User: The target is a Ferritin/DPS protein domain-containing protein from Planctomycetia.

Target sequence: MSNPRTVYEILQLLEKYHGQRRATYSRLAGDATDAMAQILLEHLVVLEDHSLKVVQGEMQQLDPKHATYLTSGPVLSQEVTHAGDCHCAGDPTFQESLACALESDHLLDQLLHRLEGCSAAPSVLGLAKRLRDLEETKGRQIANFTRMD

Starting minibinder: SRENLTPAERRQRRAIFEQLAIEFDNLVEDKISRLRQVKDDPEAFREARRYYTRLLAEVLERMAAL

Predicted structure:
Amino acid sequence: MSNPRTVYEILQLLEKYHGQRRATYSRLAGDATDAMAQILLEHLVVLEDHSLKVVQGEMQQLDPKHATYLTSGPVLSQEVTHAGDCHCAGDPTFQESLACALESDHLLDQLLHRLEGCSAAPSVLGLAKRLRDLEETKGRQIANFTRMD
Amino acid sequence: SRENLTPAERRQRRAIFEQLAIEFDNLVEDKISRLRQVKDDPEAFREARRYYTRLLAEVLERMAAL
């Protein structure tokens, strides 16, 4: 799906994204030889699993008969549509793991800003706010974790 | 079970889901605080990682069950 046209399709994209990131961080946590990278990746798995559960919960709460709104807005870039794809080194250091996560989070942030621009409908704006709040909380939880000095 | 929910049941599921999300965030903050407290004790650090991984997984399972 290169350009979602409904709220439900946007949630499907986010579900795929968080599922892919969770799987990637889980694999890298198992493969990493850097102990600090393993610890960060383990933390990221939990955060992505939470994000996945939140998105799935939003999908479940949509009324199937009335949940679809046509989204209008700019065409999504290939970078955004592939934000879940892994760019991390196969045996990452702590810094490489952090950079990978922050790059992925930046691409997701671009998607969420575009969603805010696609409709004035209160239900879409409310969803966009809840998703933005989730991402802001996740960002703080990553930053706080990396500052365990 | 979600296809047969009344509007009141949907609101209640939303409220429970939001409570679990708050519990998750609180446990993440508790995890970070505990790991920082024991960062120089490798055994305590490993134990805290295991403990919070279990607690967070339990909250996530409860969220998935809604």
């Amino acid at each position: 799906m290169s350009n979602p046209r409904t709220v439900y399709e946007i949630l499907q994209l986010l579900e795929k994204y968080h599922g892919q990131r969770r799987a990637t961080y889980s694999r890298l946590a198992g493969d990493a030889t850097d102990a600090m990278a393993q610890i960060l990746l383990e933390h990221l798995v939990v955060l992505e699993d939470h994000s996945l559960k939140v998105v799935q919960g939003e999908m479940q709460q949509l009324d199937p008969k009335h949940a679809t709104y046509l989204t209008s807005g700019p065409v999504l870039s290939q970078e955004v549509t592939h934000a879940g794809d892994c760019h991390c080194a196969g045996d990452p250091t702590f810094q490489e793991s952090l950079a990978c996560a922050l790059e992925s989070d930046h691409l997701l942030d671009q998607l969420l800003h575009r969603l805010e621009g696609c409709s004035a409908a209160p239900s879409v704006l409310g969803l966009a706010k809840r998703l933005r709040d989730l991402e802001e909380t996740k960002g703080r939880q990553i930053a706080n974790f990396t500052r365990m000095d | 079970s979600r296809e047969n929910l009344t509007p009141a049941e949907r609101r209640q599921r939303r409220a429970i889901f939001e409570q679990l999300a708050i519990e998750f965030d609180n446990l993440v903050e508790d995890k970070i605080s505990r790991l920082r407290q024991v960062k120089d004790d490798p055994e305590a650090f490993r134990e805290a990682r295991r403990y919070y991984t279990r607690l967070l997984a339990e909250v996530l399972e409860r969220m998935a069950a809604l």

All structures and outcomes here are computed predictions, untested by experiment. What verdict would you give mutating binder Arg36 to Phe?

Expert: Unfavourable; predicted binding falls sharply. Arg36, in the binder's first helix, hydrogen-bonds to the backbone of target Asn144. A phenyl ring cannot make that bond, which may matter in this design, but the variant cannot be placed reliably on the target, so its contacts are unknown.

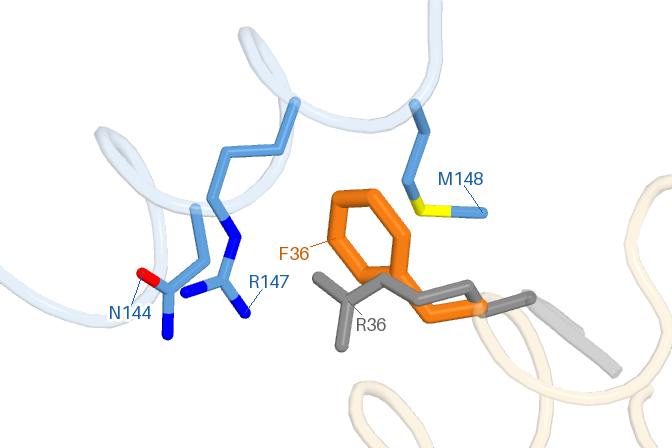
Binder Arg36 to Phe, with the old side chain gray, the new one orange, and target Asn144, Arg147 and Met148 blue. These views use one predicted model apiece and draw its polar contacts as dashes; the text goes by what most predictions agree on, which may be fewer bonds.

User: Would Phe17 to Met with Leu60 to Val help or hurt the interaction?

Expert: Hurt, and badly, in the prediction. Binder Phe17 lies against target Lys53, Val54 and Gly57, while Leu60, in the binder's second helix, meets target Asp49 and His50. No dependable complex emerges for the variant. Losing the ring or shortening the leucine could each leave a gap.

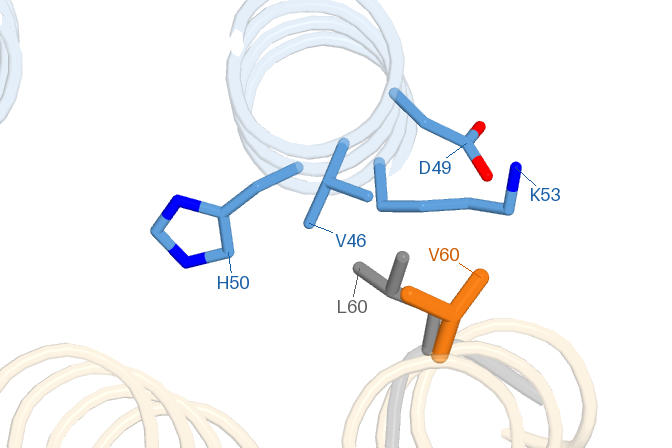
Binder Leu60 to Val, overlaid on the earlier pose, near target Asp49, His50 and Lys53.

User: Does Arg2 to Tyr with Phe45 to Leu tighten or loosen the modelled complex?

Expert: It loosens the modelled complex considerably. In the binder's opening loop, Tyr2 touches target Gln60 as arginine does, but Leu45, in the second helix, loses phenylalanine's contact with target Ile39. Binder Arg36 also comes near the like-charged target Arg147. The lost hydrophobic contact is a plausible cause, though neither mutation is isolated.

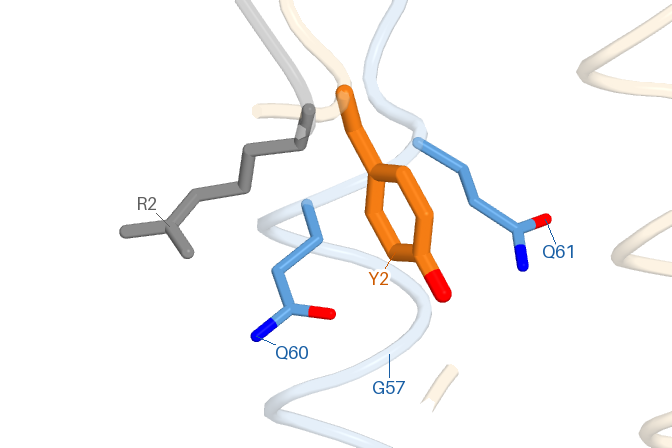
Binder Arg2 to Tyr beside target Gly57, Gln60 and Gln61.

User: Assume Arg49 to Gln is introduced. Is binding predicted to drop?

Expert: Yes, it is predicted to drop steeply. Arg49, in the binder's second helix, rests against target Ile39 and forms a salt bridge with target Glu42. Glutamine offers only a hydrogen bond to that glutamate, probably too little compensation. Elsewhere, binder Arg36 approaches target Arg147 and Met148.

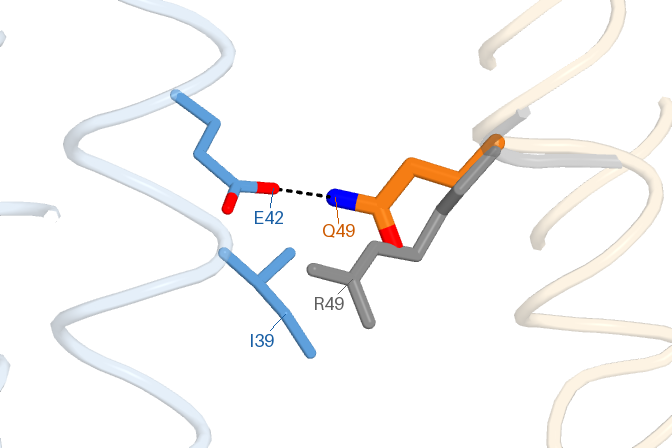
Binder Arg49 to Gln beside target Ile39 and Glu42.

User: Should Arg49 to His be avoided?

Expert: No, it boosts predicted binding, and this variant becomes the working design. Histidine hydrogen-bonds to target Glu42 while fitting against both that residue and target Ile39. The salt bridge thus appears dispensable, and the contrast with glutamine suggests that close packing is what counts. Binder Lys31 also settles against target His43, binder Ile32 leaves target Phe145, and binder Arg36 again approaches target Arg147 and Met148.

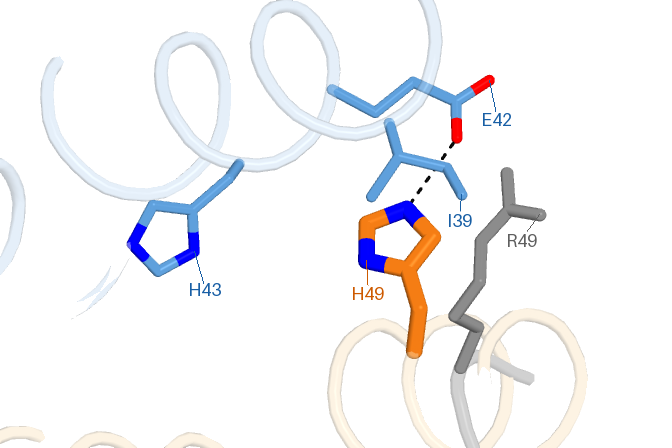
Binder Arg49 to His beside target Ile39, Glu42 and His43.

User: For the Thr53 to Phe variant, which way does binding move, if at all?

Expert: Downward: predicted binding deteriorates greatly. Thr53, in the binder's second helix, only grazes target Val46, whereas phenylalanine presses against it. Binder Arg2 and Arg14 gain contacts with target Gln60 and Arg130, respectively, while binder Lys31 loses its packing with target His43. These contacts do not readily explain so large a loss.

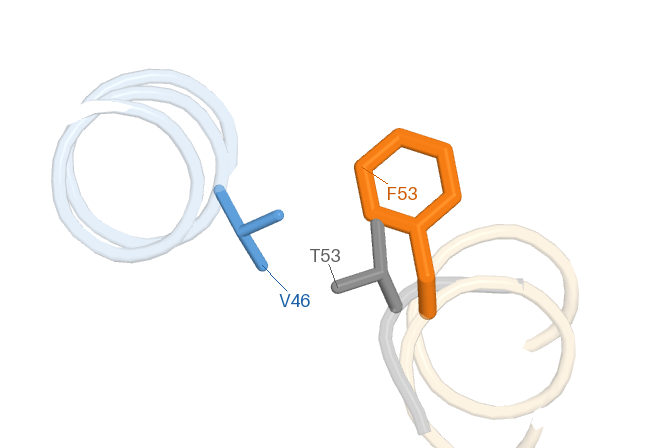
Binder Thr53 to Phe beside target Val46.

User: What is your verdict on Arg14 to Tyr with Val28 to Ala?

Expert: Unfavourable; computed binding goes far down. In the binder's first helix, Arg14 forms a salt bridge with target Glu58 and touches target Gln61, and Val28 meets target Gln141. Tyrosine removes the charge and alanine trims the packing surface. Either could contribute, but the variant's placement is too uncertain to tell.

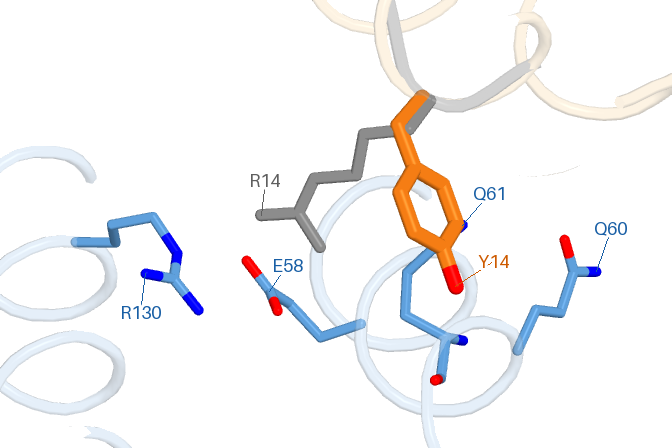
Binder Arg14 to Tyr, overlaid on the earlier pose, near target Glu58, Gln61 and Arg130.

User: Would Arg36 to Leu with Phe45 to His help or hurt?

Expert: Hurt; expected binding is much weaker. Binder Arg36 touches target Met148 near the like-charged target Arg147, and binder Phe45 covers target Met36, Ile39 and Met148. The variant has no trustworthy docked structure. Polar histidine may suit that greasy patch poorly, though its effect cannot be separated from the leucine's.

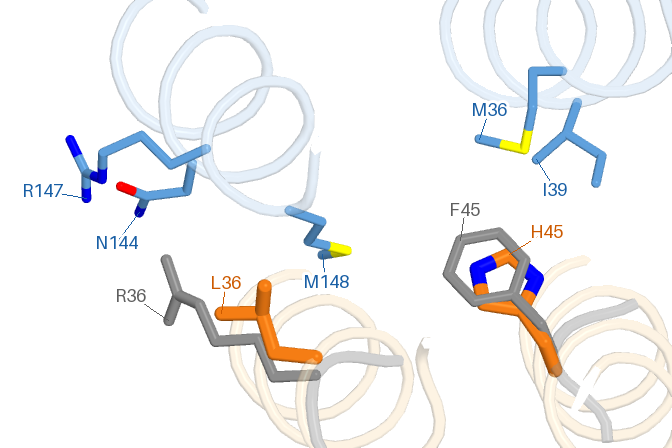
Binder Phe45 to His and Arg36 to Leu, overlaid on the earlier pose, near target Met36, Ile39, Arg147 and Met148.

User: Does Phe17 to Met with Ile32 to Leu tighten or loosen the complex?

Expert: It loosens the predicted complex greatly. Binder Phe17 covers target Lys53, Val54 and Gly57, and binder Ile32, further along the first helix, meets target Gln141, Asn144 and Met148. The new contacts cannot be assigned with confidence. Both variants containing Met17 fare poorly, which casts suspicion on losing the flat aromatic ring.

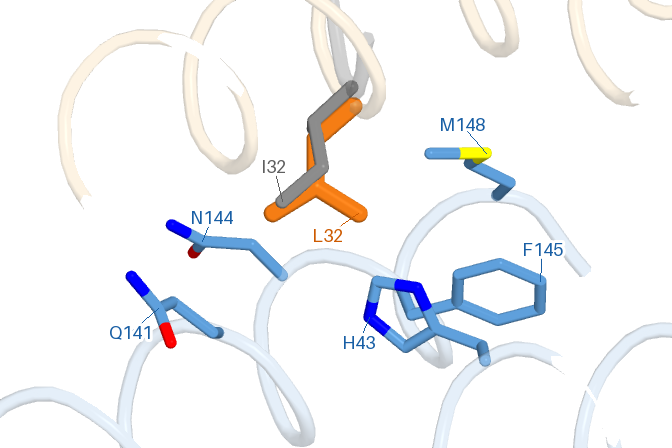
Binder Ile32 to Leu, overlaid on the earlier pose, near target Gln141, Asn144, Phe145 and Met148.

User: Suppose Leu35 to Ala and His49 to Tyr are introduced. Is binding predicted to drop?

Expert: Yes, a large drop is predicted. Leu35, in the binder's first helix, nestles against target Phe145 and Met148, while binder His49 engages target Ile39 and Glu42. Alanine may leave a hydrophobic hollow, and tyrosine may be too large for histidine's place. Without a reliable bound arrangement, both ideas remain conjecture.

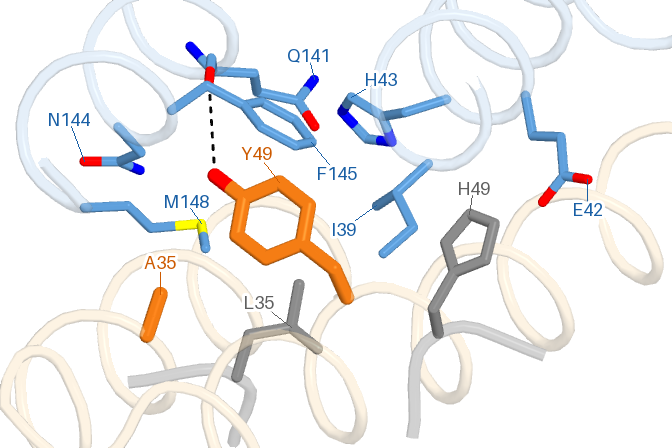
Binder His49 to Tyr and Leu35 to Ala near target Ile39, Glu42, Phe145 and Met148.

User: Should Lys39 to Leu be avoided?

Expert: Yes, predicted binding drops heavily. Lys39 sits in the loop between the binder's helices and only brushes target Met148. With leucine there, the binder's position on the target becomes uncertain, a result that such a faint contact does not explain.

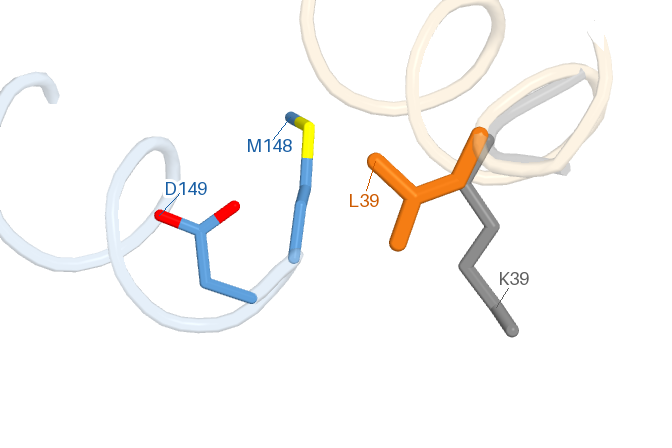
Binder Lys39 to Leu, overlaid on the earlier pose, near target Met148 and Asp149.

User: For Leu66 to Ala, what is the direction of any change?

Expert: There is no real change in predicted binding. Leu66, the binder's last residue, skims target Gln60, and alanine makes no lasting contact, so this tail seems to contribute little. Binder Phe45 also loses touch with target Met148, at no evident cost. The working design keeps Leu66.

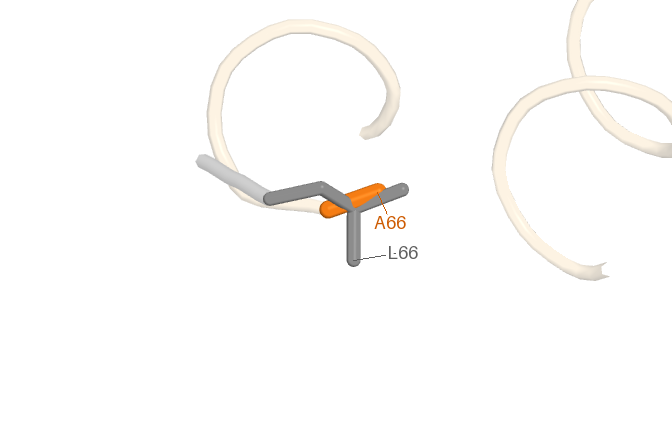
Binder Leu66 to Ala, with no target residue close enough to draw.

User: How would you judge Ser1 to His with Val28 to His?

Expert: Neutral; predicted binding is about flat. Binder Ser1 hardly reaches target Gln60, and His1 finds no stable partner. Binder His28 retains valine's contact with target Gln141 and adds packing and a hydrogen bond with target His43. Binder Ile32 and His49 gain contacts with target Phe145 and His43, respectively, while binder Phe45 parts from target Met148. The added contacts bring no net benefit, and neither mutation is kept.

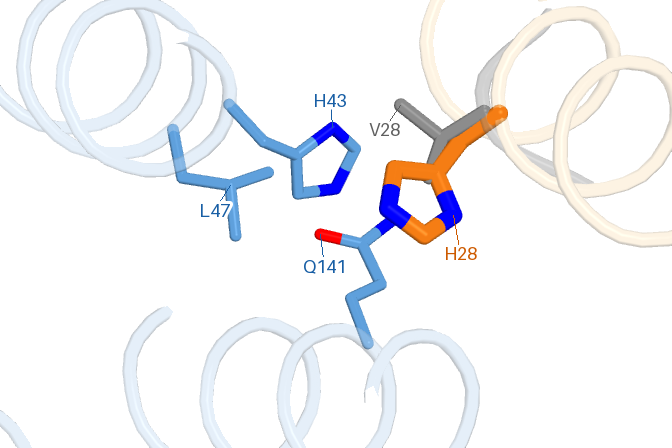
Binder Val28 to His beside target His43, Leu47 and Gln141.

User: Would Arg14 to Leu help or hurt?

Expert: Hurt, by a wide predicted margin. Leucine gives up the salt bridge to target Glu58 and scarcely reaches target Gln61. It also removes a positive charge near target Arg130, but arginine's favourable contacts apparently outweigh that repulsion.

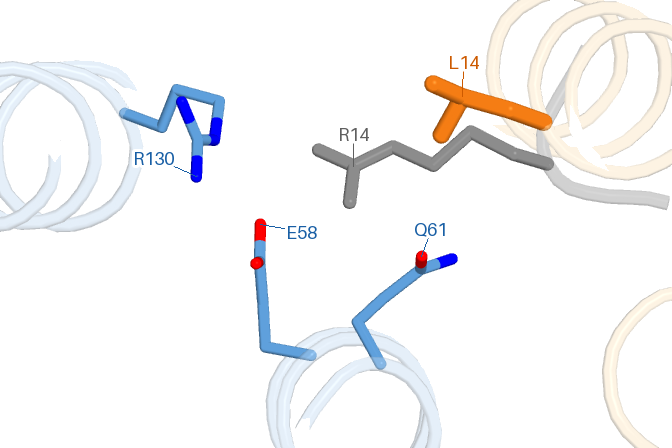
Binder Arg14 to Leu beside target Glu58, Gln61 and Arg130.

User: Does Arg36 to Phe with Met63 to Glu tighten or loosen the complex?

Expert: It tightens the modelled complex, and both mutations join His49 in the working design. Binder Phe36 lies against target Arg147, replacing an arginine that touches target Met148 but brings like charges together. In the binder's second helix, Met63 simply leans on target His50, whereas Glu63 hydrogen-bonds to it and lies along target Lys53, whose positive charge may suit it.

Phe36 alone does very poorly in the starting design, where Arg36 bonds to the backbone of target Asn144. That bond is already absent here, so the swap may cost less, or Glu63 may compensate. Neither mutation can be credited separately.

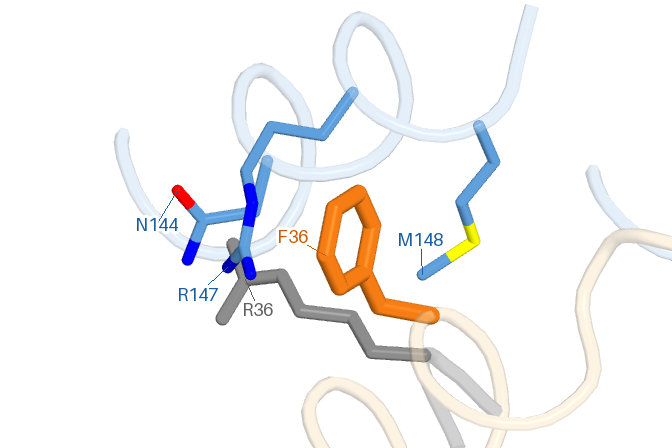
Binder Arg36 to Phe beside target Asn144, Arg147 and Met148.

User: Assume Lys39 to Tyr is introduced. Is binding expected to drop?

Expert: Yes, it is expected to drop a long way. Binder Lys39 makes only glancing contact with target Arg147 and Met148, and the tyrosine variant finds no convincing placement. As with leucine, the contacts offer no explanation; perhaps this loop needs a charged, flexible side chain.

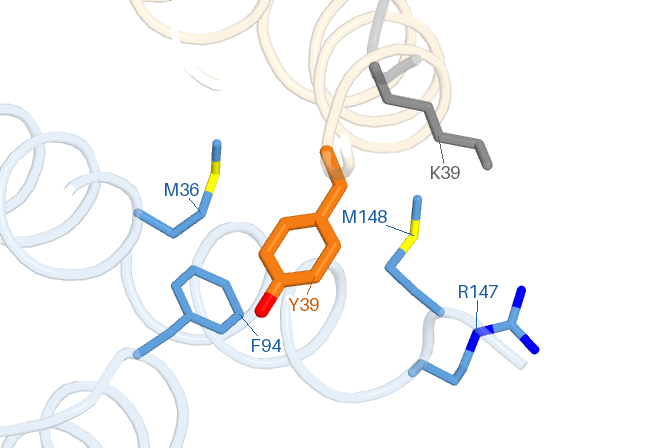
Binder Lys39 to Tyr near target Met36, Phe94, Arg147 and Met148.

User: Should Arg14 to Glu with Phe36 to Gln be avoided?

Expert: Yes, computed binding drops severely. Binder Glu14 holds no steady contact, plausibly because target Glu58, arginine's salt-bridge partner, now repels it. Binder Gln36 trades the ring's packing against target Arg147 for a hydrogen bond to that residue's backbone. Binder Lys31 and Glu63 also lose packing with target His43 and Lys53, respectively. Given the Leu14 result, losing Arg14 could be enough, although Gln36 may contribute.

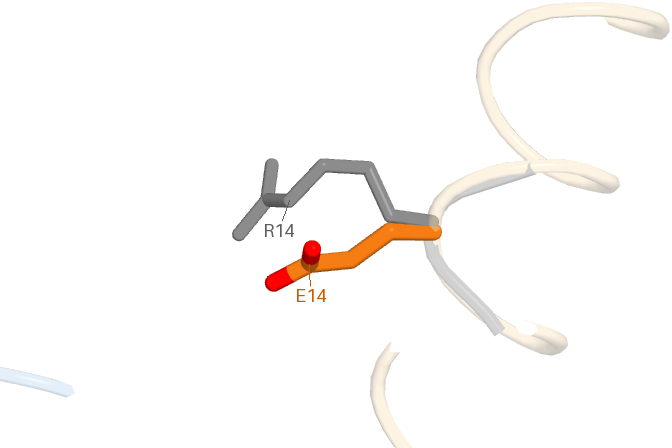
Binder Arg14 to Glu, with the old binder overlaid on the new pose and no target residue close enough to draw.

User: For Ile32 to Leu alone, which way does binding go?

Expert: Neither way; predicted binding is about the same, and Ile32 stays. Leucine preserves the contacts with target Gln141, Asn144 and Met148 and also reaches target Phe145. Either isomer seems to fit, which points further to Met17 as the problem in the earlier pairing.

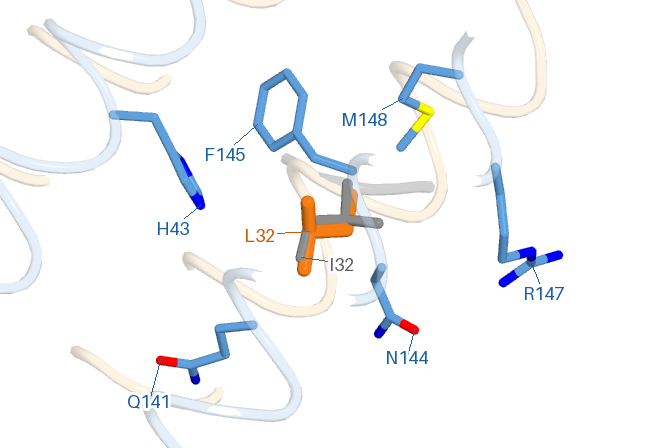
Binder Ile32 to Leu beside target Gln141, Asn144, Phe145 and Met148.

User: What verdict would you give Arg2 to Lys with Ile32 to Leu?

Expert: Neutral; modelled binding stays roughly level, and neither mutation is adopted. Binder Arg2 hydrogen-bonds to the backbone of target Met59 and Leu62 and rests against target Gln60, Leu62 and Pro64. Lysine sustains none of this, while binder Leu32 again adds target Phe145. Since Leu32 alone is neutral, the loop's contacts appear to matter little.

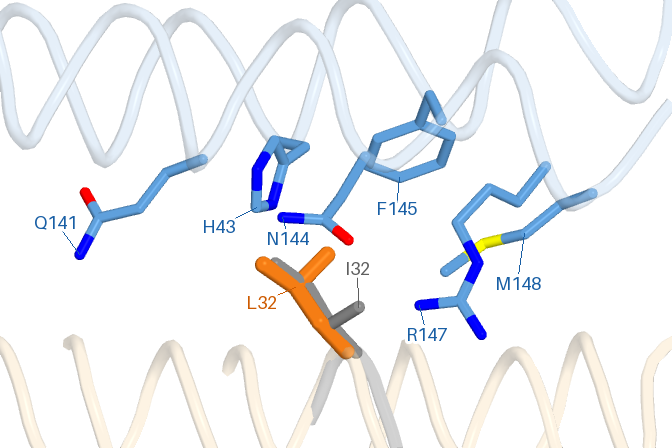
Binder Ile32 to Leu near target His43, Gln141, Asn144, Phe145 and Met148.

User: Which design comes out best overall?

Expert: The one carrying Arg49 to His, Arg36 to Phe and Met63 to Glu. It is predicted to bind far better than the start, with a confidently modelled interface.

Final sequence: SRENLTPAERRQRRAIFEQLAIEFDNLVEDKISRLFQVKDDPEAFREAHRYYTRLLAEVLEREAAL

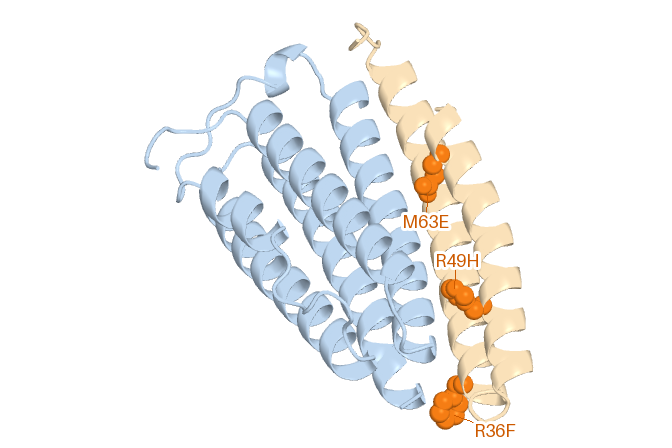
The whole final complex, with the target pale blue, the binder pale orange, and the changed binder side chains Phe36, His49 and Glu63 as orange spheres.

User: What does this target want from a binder?

Expert: The predictions favour two helices presenting a broad hydrophobic face. On the first, binder Phe17 covers target Gly57, binder Phe24 meets target Val46, Leu47 and His50, and binder Leu35 meets target Phe145 and Met148, with Ile or Leu at binder position 32. On the second, binder Phe45 covers target Met36, Ile39 and Met148, while binder Leu56 and Leu60 follow the target helix from Val46 to His50. Binder Phe24, Leu56 and Leu60 are never varied alone, nor are Phe17, Leu35 and Phe45, so their individual importance is inferred.

Around that face, the predictions favour matched polar partners: binder Arg14 opposite target Glu58, and binder His49 both touching target Ile39 and bonding to target Glu42. With His49 present, they also favour the pairing of binder Phe36 against target Arg147 and binder Glu63 beside target His50 and Lys53.

They argue against removing the binder's positive charge at 14, shrinking its hydrophobic anchors, or placing Gln at 49, Phe at 53, or Leu or Tyr at 39. The binder's ends look more forgiving, and extra contacts alone do not ensure better predicted binding.